# Side-chain swaps in a minibinder against a four-helix bundle protein

The target is a four-helix bundle protein from Prevotellaceae, possibly one domain of a larger chain. Its site is a mostly helical surface where leucines and aromatic rings lie among polar and charged side chains. All structures and binding effects described here are computed, not measured.

Target sequence: MEHEKYKKELRQRKPGQKTSSILHLPSSIPLHLQSVSNLCNQLLRAGTSIGANNAEACNGISKADFKSKSFIALKEARESLYWIELLHRNSFIDDRQYESIYGDCEELVKVLHHRCKKINDTE

Starting binder: MSLEEEFDELIEKFYSGNKTREVFQQMVDVIAEMLEEMDPDEETEEFISAFEMFNDVTKEILSQ

Folding the sequences together gives this model.
């Protein structure tokens, strides 16, 4: 129960919090709690970066910017799949949570991959 | 030194007894960097190996 409460609190942290903000935790925290925190932080960083880069791509500043931000968003979506996998393999999320989150992220990957392929075809 | 070599050194440190939060954080950072460099359409054998070893490390930490 305490382990799940800790994970829930980390997932509720505001987007844009840096790793240094997480280091406000006591320096003596157990390594197993730190491992969960590190994995959750990586997922939060990658996941929020998808939205940020996609929003920047869609601002219509330039074709080069659209291509660059779309590709970054795609890489971050694929990176998120690996962090989700690690969380699932280590029982921090159950099968139902995994299928939901991984499935949503997979759909994003497919959409972004298609967009990036279309961009490359028009170059 | 390649990212694969860097990760292997961290694995050696961990299993030789240096099981610290700093070593674990360095492993996380190397895995993240491998993902950033890797072609999003193609998993490398070096990444797959590192990812599986990292999962084993994480499981060991949690089993304690």
């Amino acid at each position: 129960m305490e382990h799940e409460k800790y994970k829930k609190e980390l997932r509720q942290r505001k987007p844009g919090q840096k790793t240094s903000s997480i280091l406000h935790l006591p320096s003596s925290i157990p390594l197993h709690l730190q491992s969960v925190s590190n994995l959750c932080n990586q997922l939060l960083r990658a996941g929020t970066s998808i939205g940020a880069n996609n929003a920047e791509a869609c601002n219509g500043i330039s074709k080069a910017d659209f291509k660059s931000k779309s590709f970054i968003a795609l890489k971050e979506a694929r990176e998120s799949l690996y962090w989700i996998e690690l969380l699932h393999r280590n029982s921090f999320i159950d099968d139902r949570q995994y299928e939901s989150i991984y499935g949503d992220c997979e759909e994003l990957v497919k959409v972004l991959h298609h967009r990036c392929k279309k961009i490359n075809d028009t170059e | 030194m390649s990212l694969e070599e860097e990760f292997d050194e961290l694995i050696e440190k961990f299993y030789s007894g240096n099981k610290t939060r700093e070593v674990f954080q360095q492993m996380v950072d190397v895995i993240a960097e491998m993902l950033e460099e890797m072609d999003p359409d193609e998993e490398t054998e070096e990444f797959i190996s590192a990812f599986e070893m990292f999962n084993d490390v994480t499981k060991e930490i949690l089993s304690q």

The binder presents its second and third helices and the loop between them. The starting design is the first running best.

Step 1. After A32L+D41S, predicted affinity is far lower. Binder Ala32, in helix 2, only grazes target Gln42, Glu79 and Trp83, while loop residue Asp41 forms a salt bridge with target Arg78 and a hydrogen bond with His113. Serine cannot keep that charge pair, a possible cost, but the variant has no reliable pose to inspect.

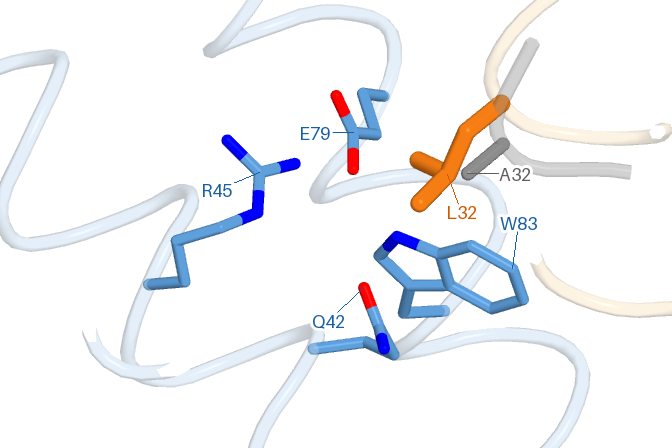
A32L near target Gln42, Glu79 and Trp83, with the old side chain gray, the new one orange and target residues blue. The close-ups each come from a single predicted structure, whose polar contacts are dashed; the text goes by what most predictions agree on, which may be fewer bonds.

Step 2. What R21L+L35Y does to predicted binding is weaken it greatly. In helix 2, Leu21 loses arginine's hydrogen bond to the target's Ser27 backbone. Tyr35 gains hydrogen bonds to target Lys75 and Glu79 but gives up leucine's contact with Trp83. Binder Pro40 also loses some packing, suggesting that the larger ring disturbs the nearby loop.

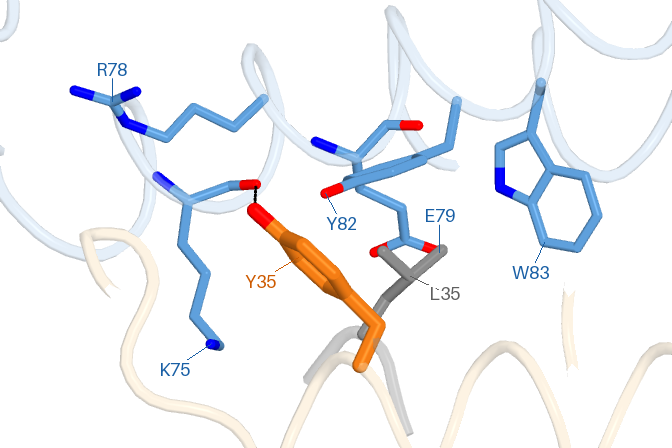
L35Y near target Lys75, Glu79, Tyr82 and Trp83.

Step 3. Should the binder carry F24R+M38E, its affinity is expected to fall sharply. Phe24 in helix 2 rests against target Ser35 and Asn38, and Met38 in the loop against target Tyr82. No dependable pose emerges, perhaps because both swaps put charge where nonpolar side chains sat.

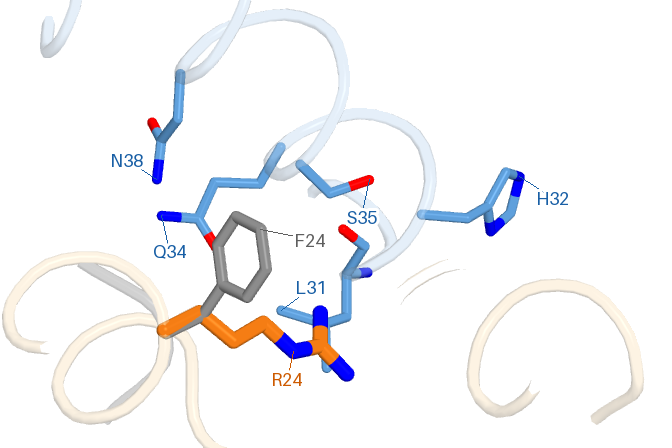
F24R overlaid near target Ser35 and Asn38.

Step 4. For E52Q+T58H, the computed verdict is a severely impaired binder. In helix 3, Glu52 pairs with target Arg89 and Thr58 touches target Asn90. Glutamine removes the charge and histidine adds bulk; either could matter, and the variant's placement is uncertain.

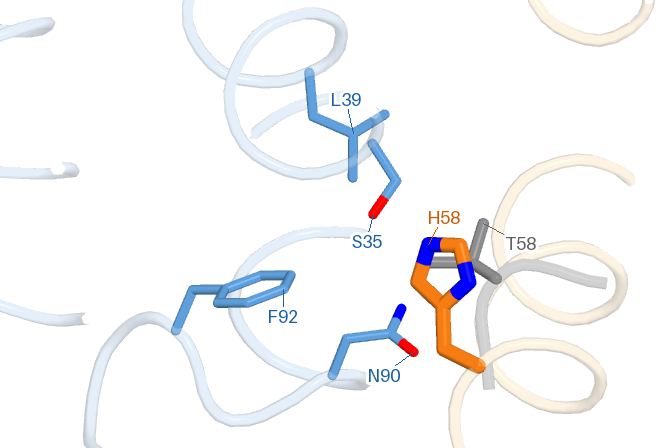
T58H overlaid near target Leu39, Asn90 and Phe92.

Step 5. Of the running best and the A32L+E52D variant, the better predicted binder is the running best, by far. Binder Asp52 keeps the salt bridge to target Arg89. Binder Leu32 now presses on target Glu79 and Trp83, while binder Leu35 loses Trp83. Both Leu32 variants fare badly, which suggests crowding, although neither isolates the swap.

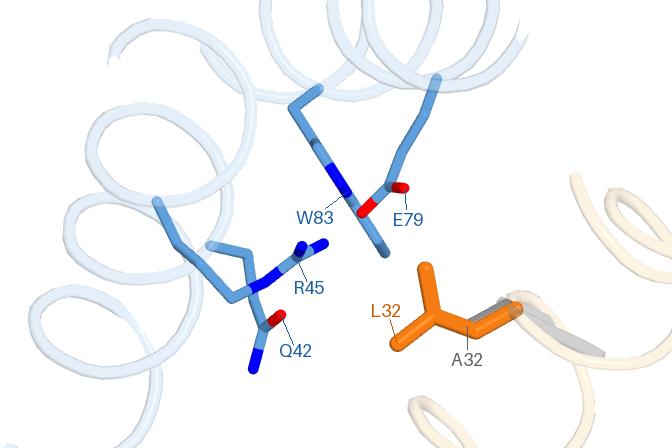
A32L near target Glu79 and Trp83.

Step 6. The variant N55E+L62M gives roughly equal predicted affinity. In helix 3, Glu55 trades a hydrogen bond to target Asn90 for a salt bridge with Arg89. Binder Met62 leaves target His32 for Ser35 and Val36, keeping Asn90 and Phe92. The exchanges may balance, and the starting design remains the running best.

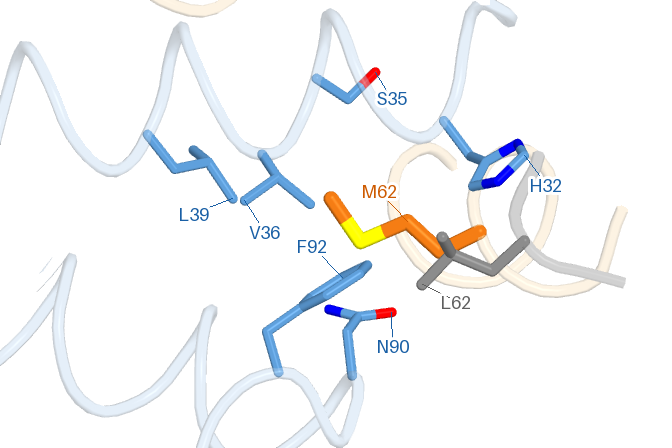
L62M near target His32, Val36 and Phe92.

Step 7. After M38W+E43I, modelled affinity is lower. Both original loop residues touch target Tyr82, and Glu43 hydrogen-bonds to it. The binder now sits differently, with Ile43 against target Val36 and Ser37 and Trp38 lacking a steady partner. The Tyr82 contacts may therefore help to locate the loop.

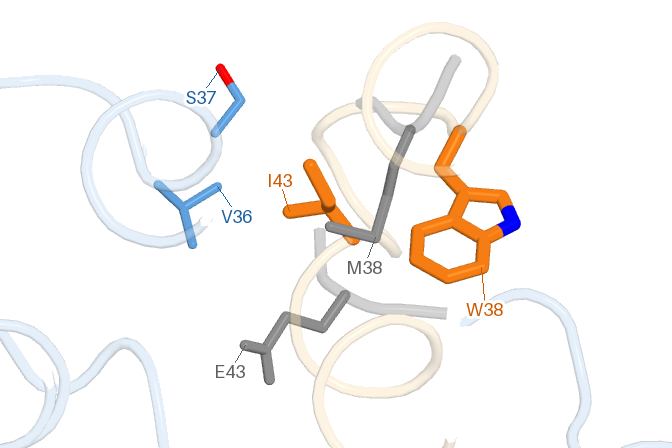
M38W+E43I with target Val36 and Ser37.

Step 8. The predicted effect of F47L+N55F is to weaken binding greatly. In helix 3, Phe47 lies against target Tyr82, while Asn55 touches target Leu86 and Arg89 and hydrogen-bonds to Asn90. No trustworthy pose remains. Losing either the aromatic contact or the amide's hydrogen bond could be responsible.

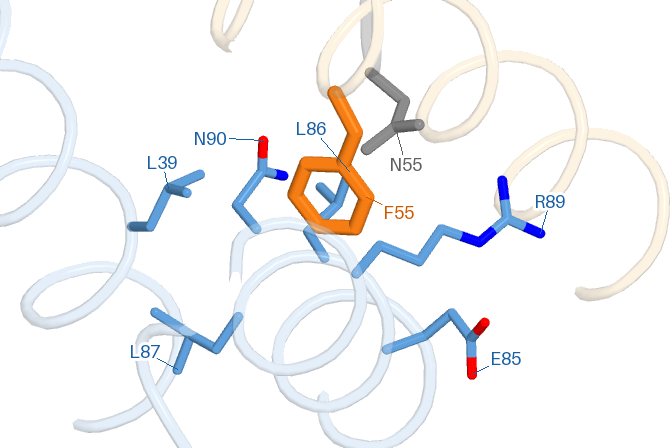
N55F overlaid near target Leu86, Arg89 and Asn90.

Step 9. Should the binder carry F51L+F54I, its computed affinity drops steeply. These helix 3 rings share target Leu86, with Phe51 also covering target Tyr82 and Glu85, and Phe54 reaching target Leu39. The variant cannot be placed reliably. Both replacements are hydrophobic, so size and shape probably matter here too.

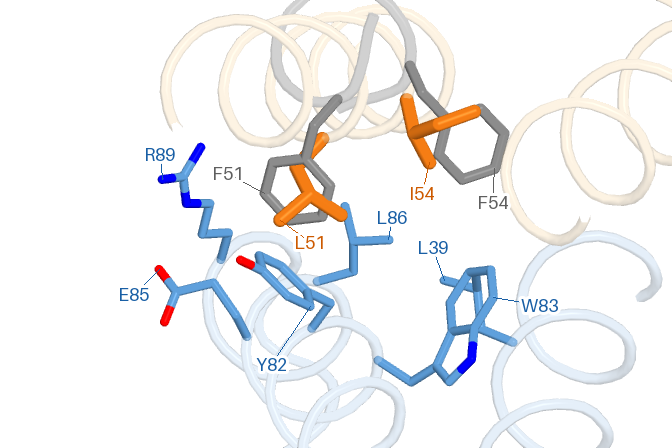
F51L+F54I overlaid near target Leu39, Tyr82 and Leu86.

Step 10. For A32H+T58Y, the predicted verdict is a much poorer binder. Rings replace small binder side chains facing target Trp83 and Asn90, respectively, and no convincing pose results. Crowding is plausible, as with the earlier enlargements at these positions.

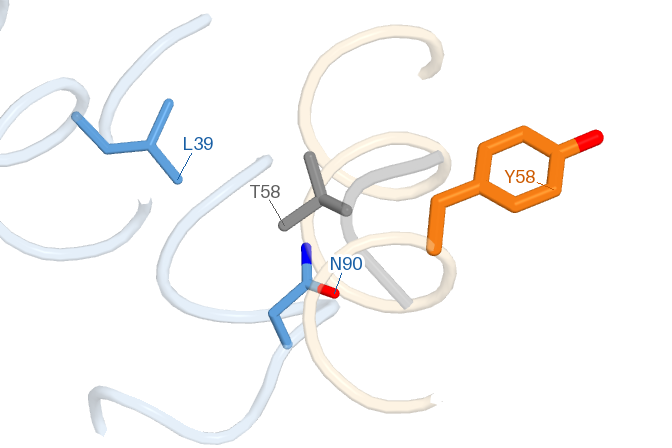
T58Y overlaid near target Leu39 and Asn90.

Step 11. Between the running best and P40E+T58N, prediction strongly favors the running best. The loop's Pro40 nestles against target Phe71, Lys75 and Arg78. In the variant's different pose, Glu40 merely brushes target Ser35, Val36 and Ser37, and Asn58 hydrogen-bonds to the target's Gly47 backbone. Proline's rigid ring may help hold the original arrangement.

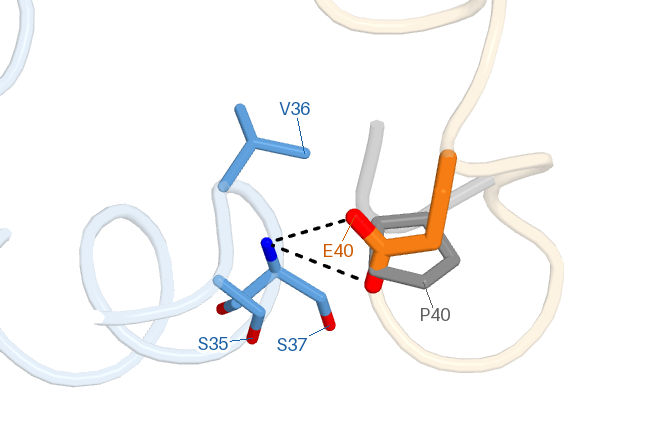
P40E near target Ser35, Val36 and Ser37.

Step 12. The variant V28S+D41E gives a large gain in predicted affinity and becomes the running best. In helix 2, Val28 simply touches target Gln42, whereas Ser28 hydrogen-bonds to target Asn38 and Gln42 and contacts Trp83. The pose shifts, and binder Asp29 also bonds to Gln42. Binder Glu41 keeps the hydrogen bond to target His113 but loses the Arg78 salt bridge. A small hydroxyl plausibly suits the two target amides, though neither swap is tested alone.

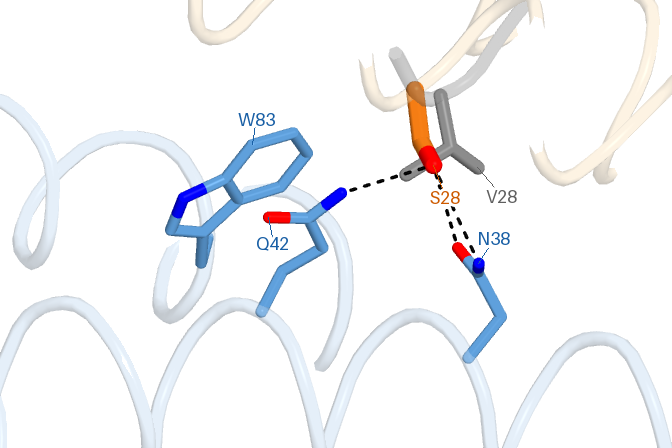
V28S near target Asn38, Gln42 and Trp83.

Step 13. After F24A+T58N, predicted affinity is far lower. In the running best, Phe24 covers target Ser35, Asn38 and Leu39, and Thr58 meets target Asn90 and Phe92. The variant sits differently, with Ala24 making no lasting contact and Asn58 skimming target Gly47 and Leu108. Lost nonpolar packing may contribute.

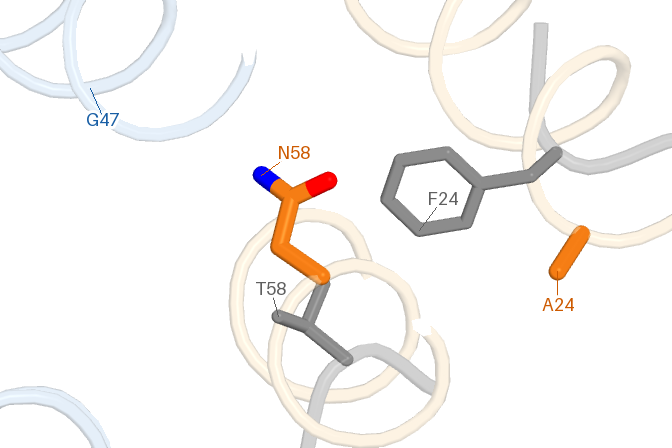
F24A+T58N with target Gly47.

Step 14. What P40W+E43F does to modelled binding is weaken it severely. The binder's loop loses both the proline that lies against target Phe71 and Lys75 and the carboxylate that bonds to target Tyr82. No credible pose is found; the large rings may be unable to replace that shape and polarity.

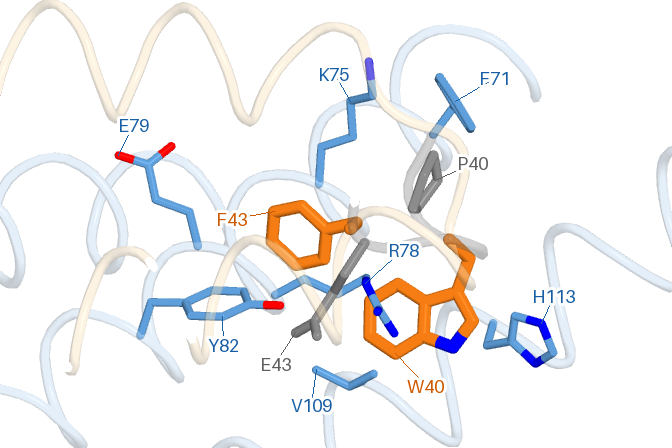
P40W+E43F overlaid near target Phe71, Lys75 and Tyr82.

Step 15. Should the binder carry R21T+F24S, its predicted affinity holds about steady. The pose nevertheless differs: binder position 21 moves from target Gln34 to Ala55, and Ser24 keeps none of phenylalanine's contacts. The contacts do not explain the tie, which cautions against blaming earlier losses on Phe24 alone. The running best is unchanged.

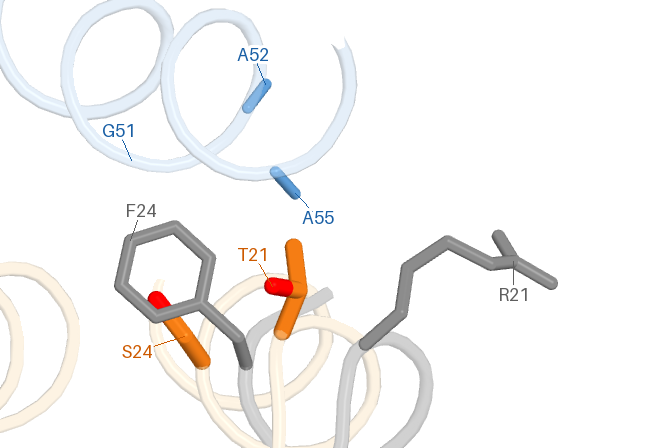
R21T+F24S with target Gly51, Ala52 and Ala55.

Step 16. For R21I+T58I, the computed verdict is an improved binder, and both swaps are carried forward. Binder Ile21 touches target Gln34, as arginine did. Binder Ile58 keeps target Asn90 and exchanges Phe92 for Leu39 and Leu86. Isoleucine is branched like threonine but nonpolar, which probably suits those leucines, although its effect is not isolated. As the pose shifts, binder Pro40 gains target Leu74, and binder Gln25 loses its hydrogen bond to target Asn38.

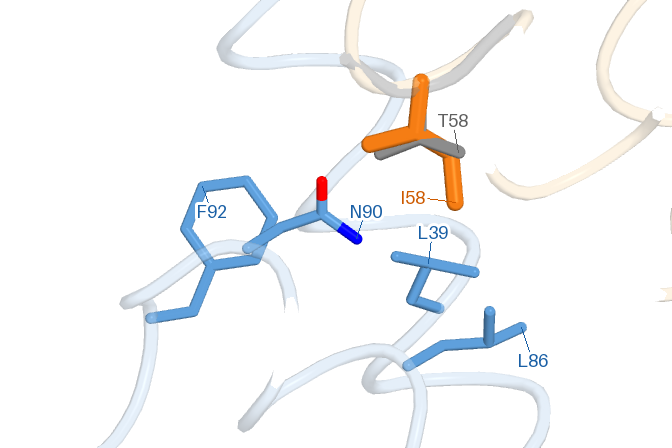
T58I near target Leu39, Leu86 and Asn90.

Step 17. Of the running best and I21R+E43L, the running best is predicted to bind far better. In a different pose, binder Arg21 has no stable contact, and Leu43 meets target Val36 and Phe92 instead of Tyr82. Earlier running bests tolerate Arg21, so losing Glu43's hydrogen bond is the likelier cause.

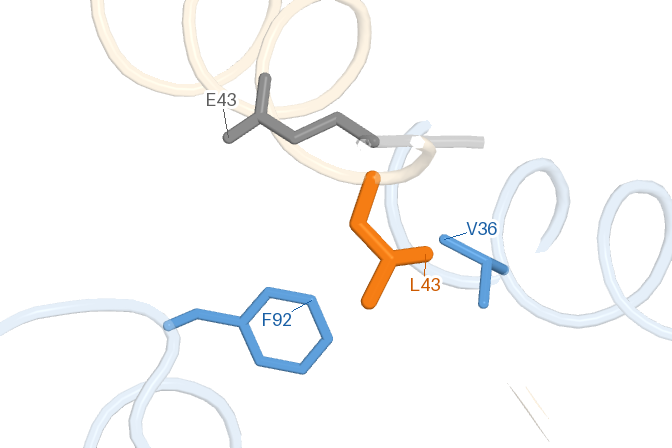
E43L near target Val36 and Phe92.

The best design overall comes from step 16. It carries R21I+V28S+D41E+T58I and is predicted to bind far better than the start, with a confidently modelled interface.

Final binder: MSLEEEFDELIEKFYSGNKTIEVFQQMSDVIAEMLEEMDPEEETEEFISAFEMFNDVIKEILSQ

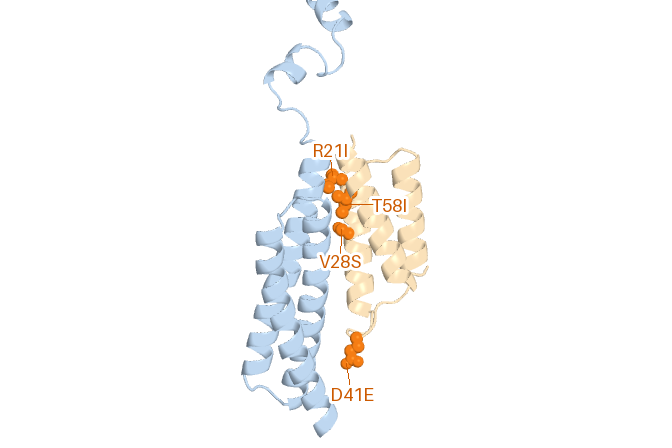
The final complex, with the target pale blue, the binder pale orange and side chains that differ from the start as orange spheres.

The predictions favor a binder with a nonpolar center: Ile31 and Leu35 against target Trp83 and Tyr82, phenylalanines at 47, 51 and 54 over target Tyr82, Leu86 and Leu39, and isoleucine at 58 beside those leucines. Around it they favor matched polar groups, with Ser28 and Asp29 at target Gln42, Glu52 at target Arg89 and Asn55 at target Asn90. In the loop, they favor Pro40 against target Phe71, Glu41 at target His113 and Glu43 at target Tyr82.

With the caution that every swap is tested in a pair, the predictions disfavor bulk at binder position 32, smaller side chains at 51 and 54, rings or asparagine at 58, replacement of Pro40, and hydrophobic residues at 43.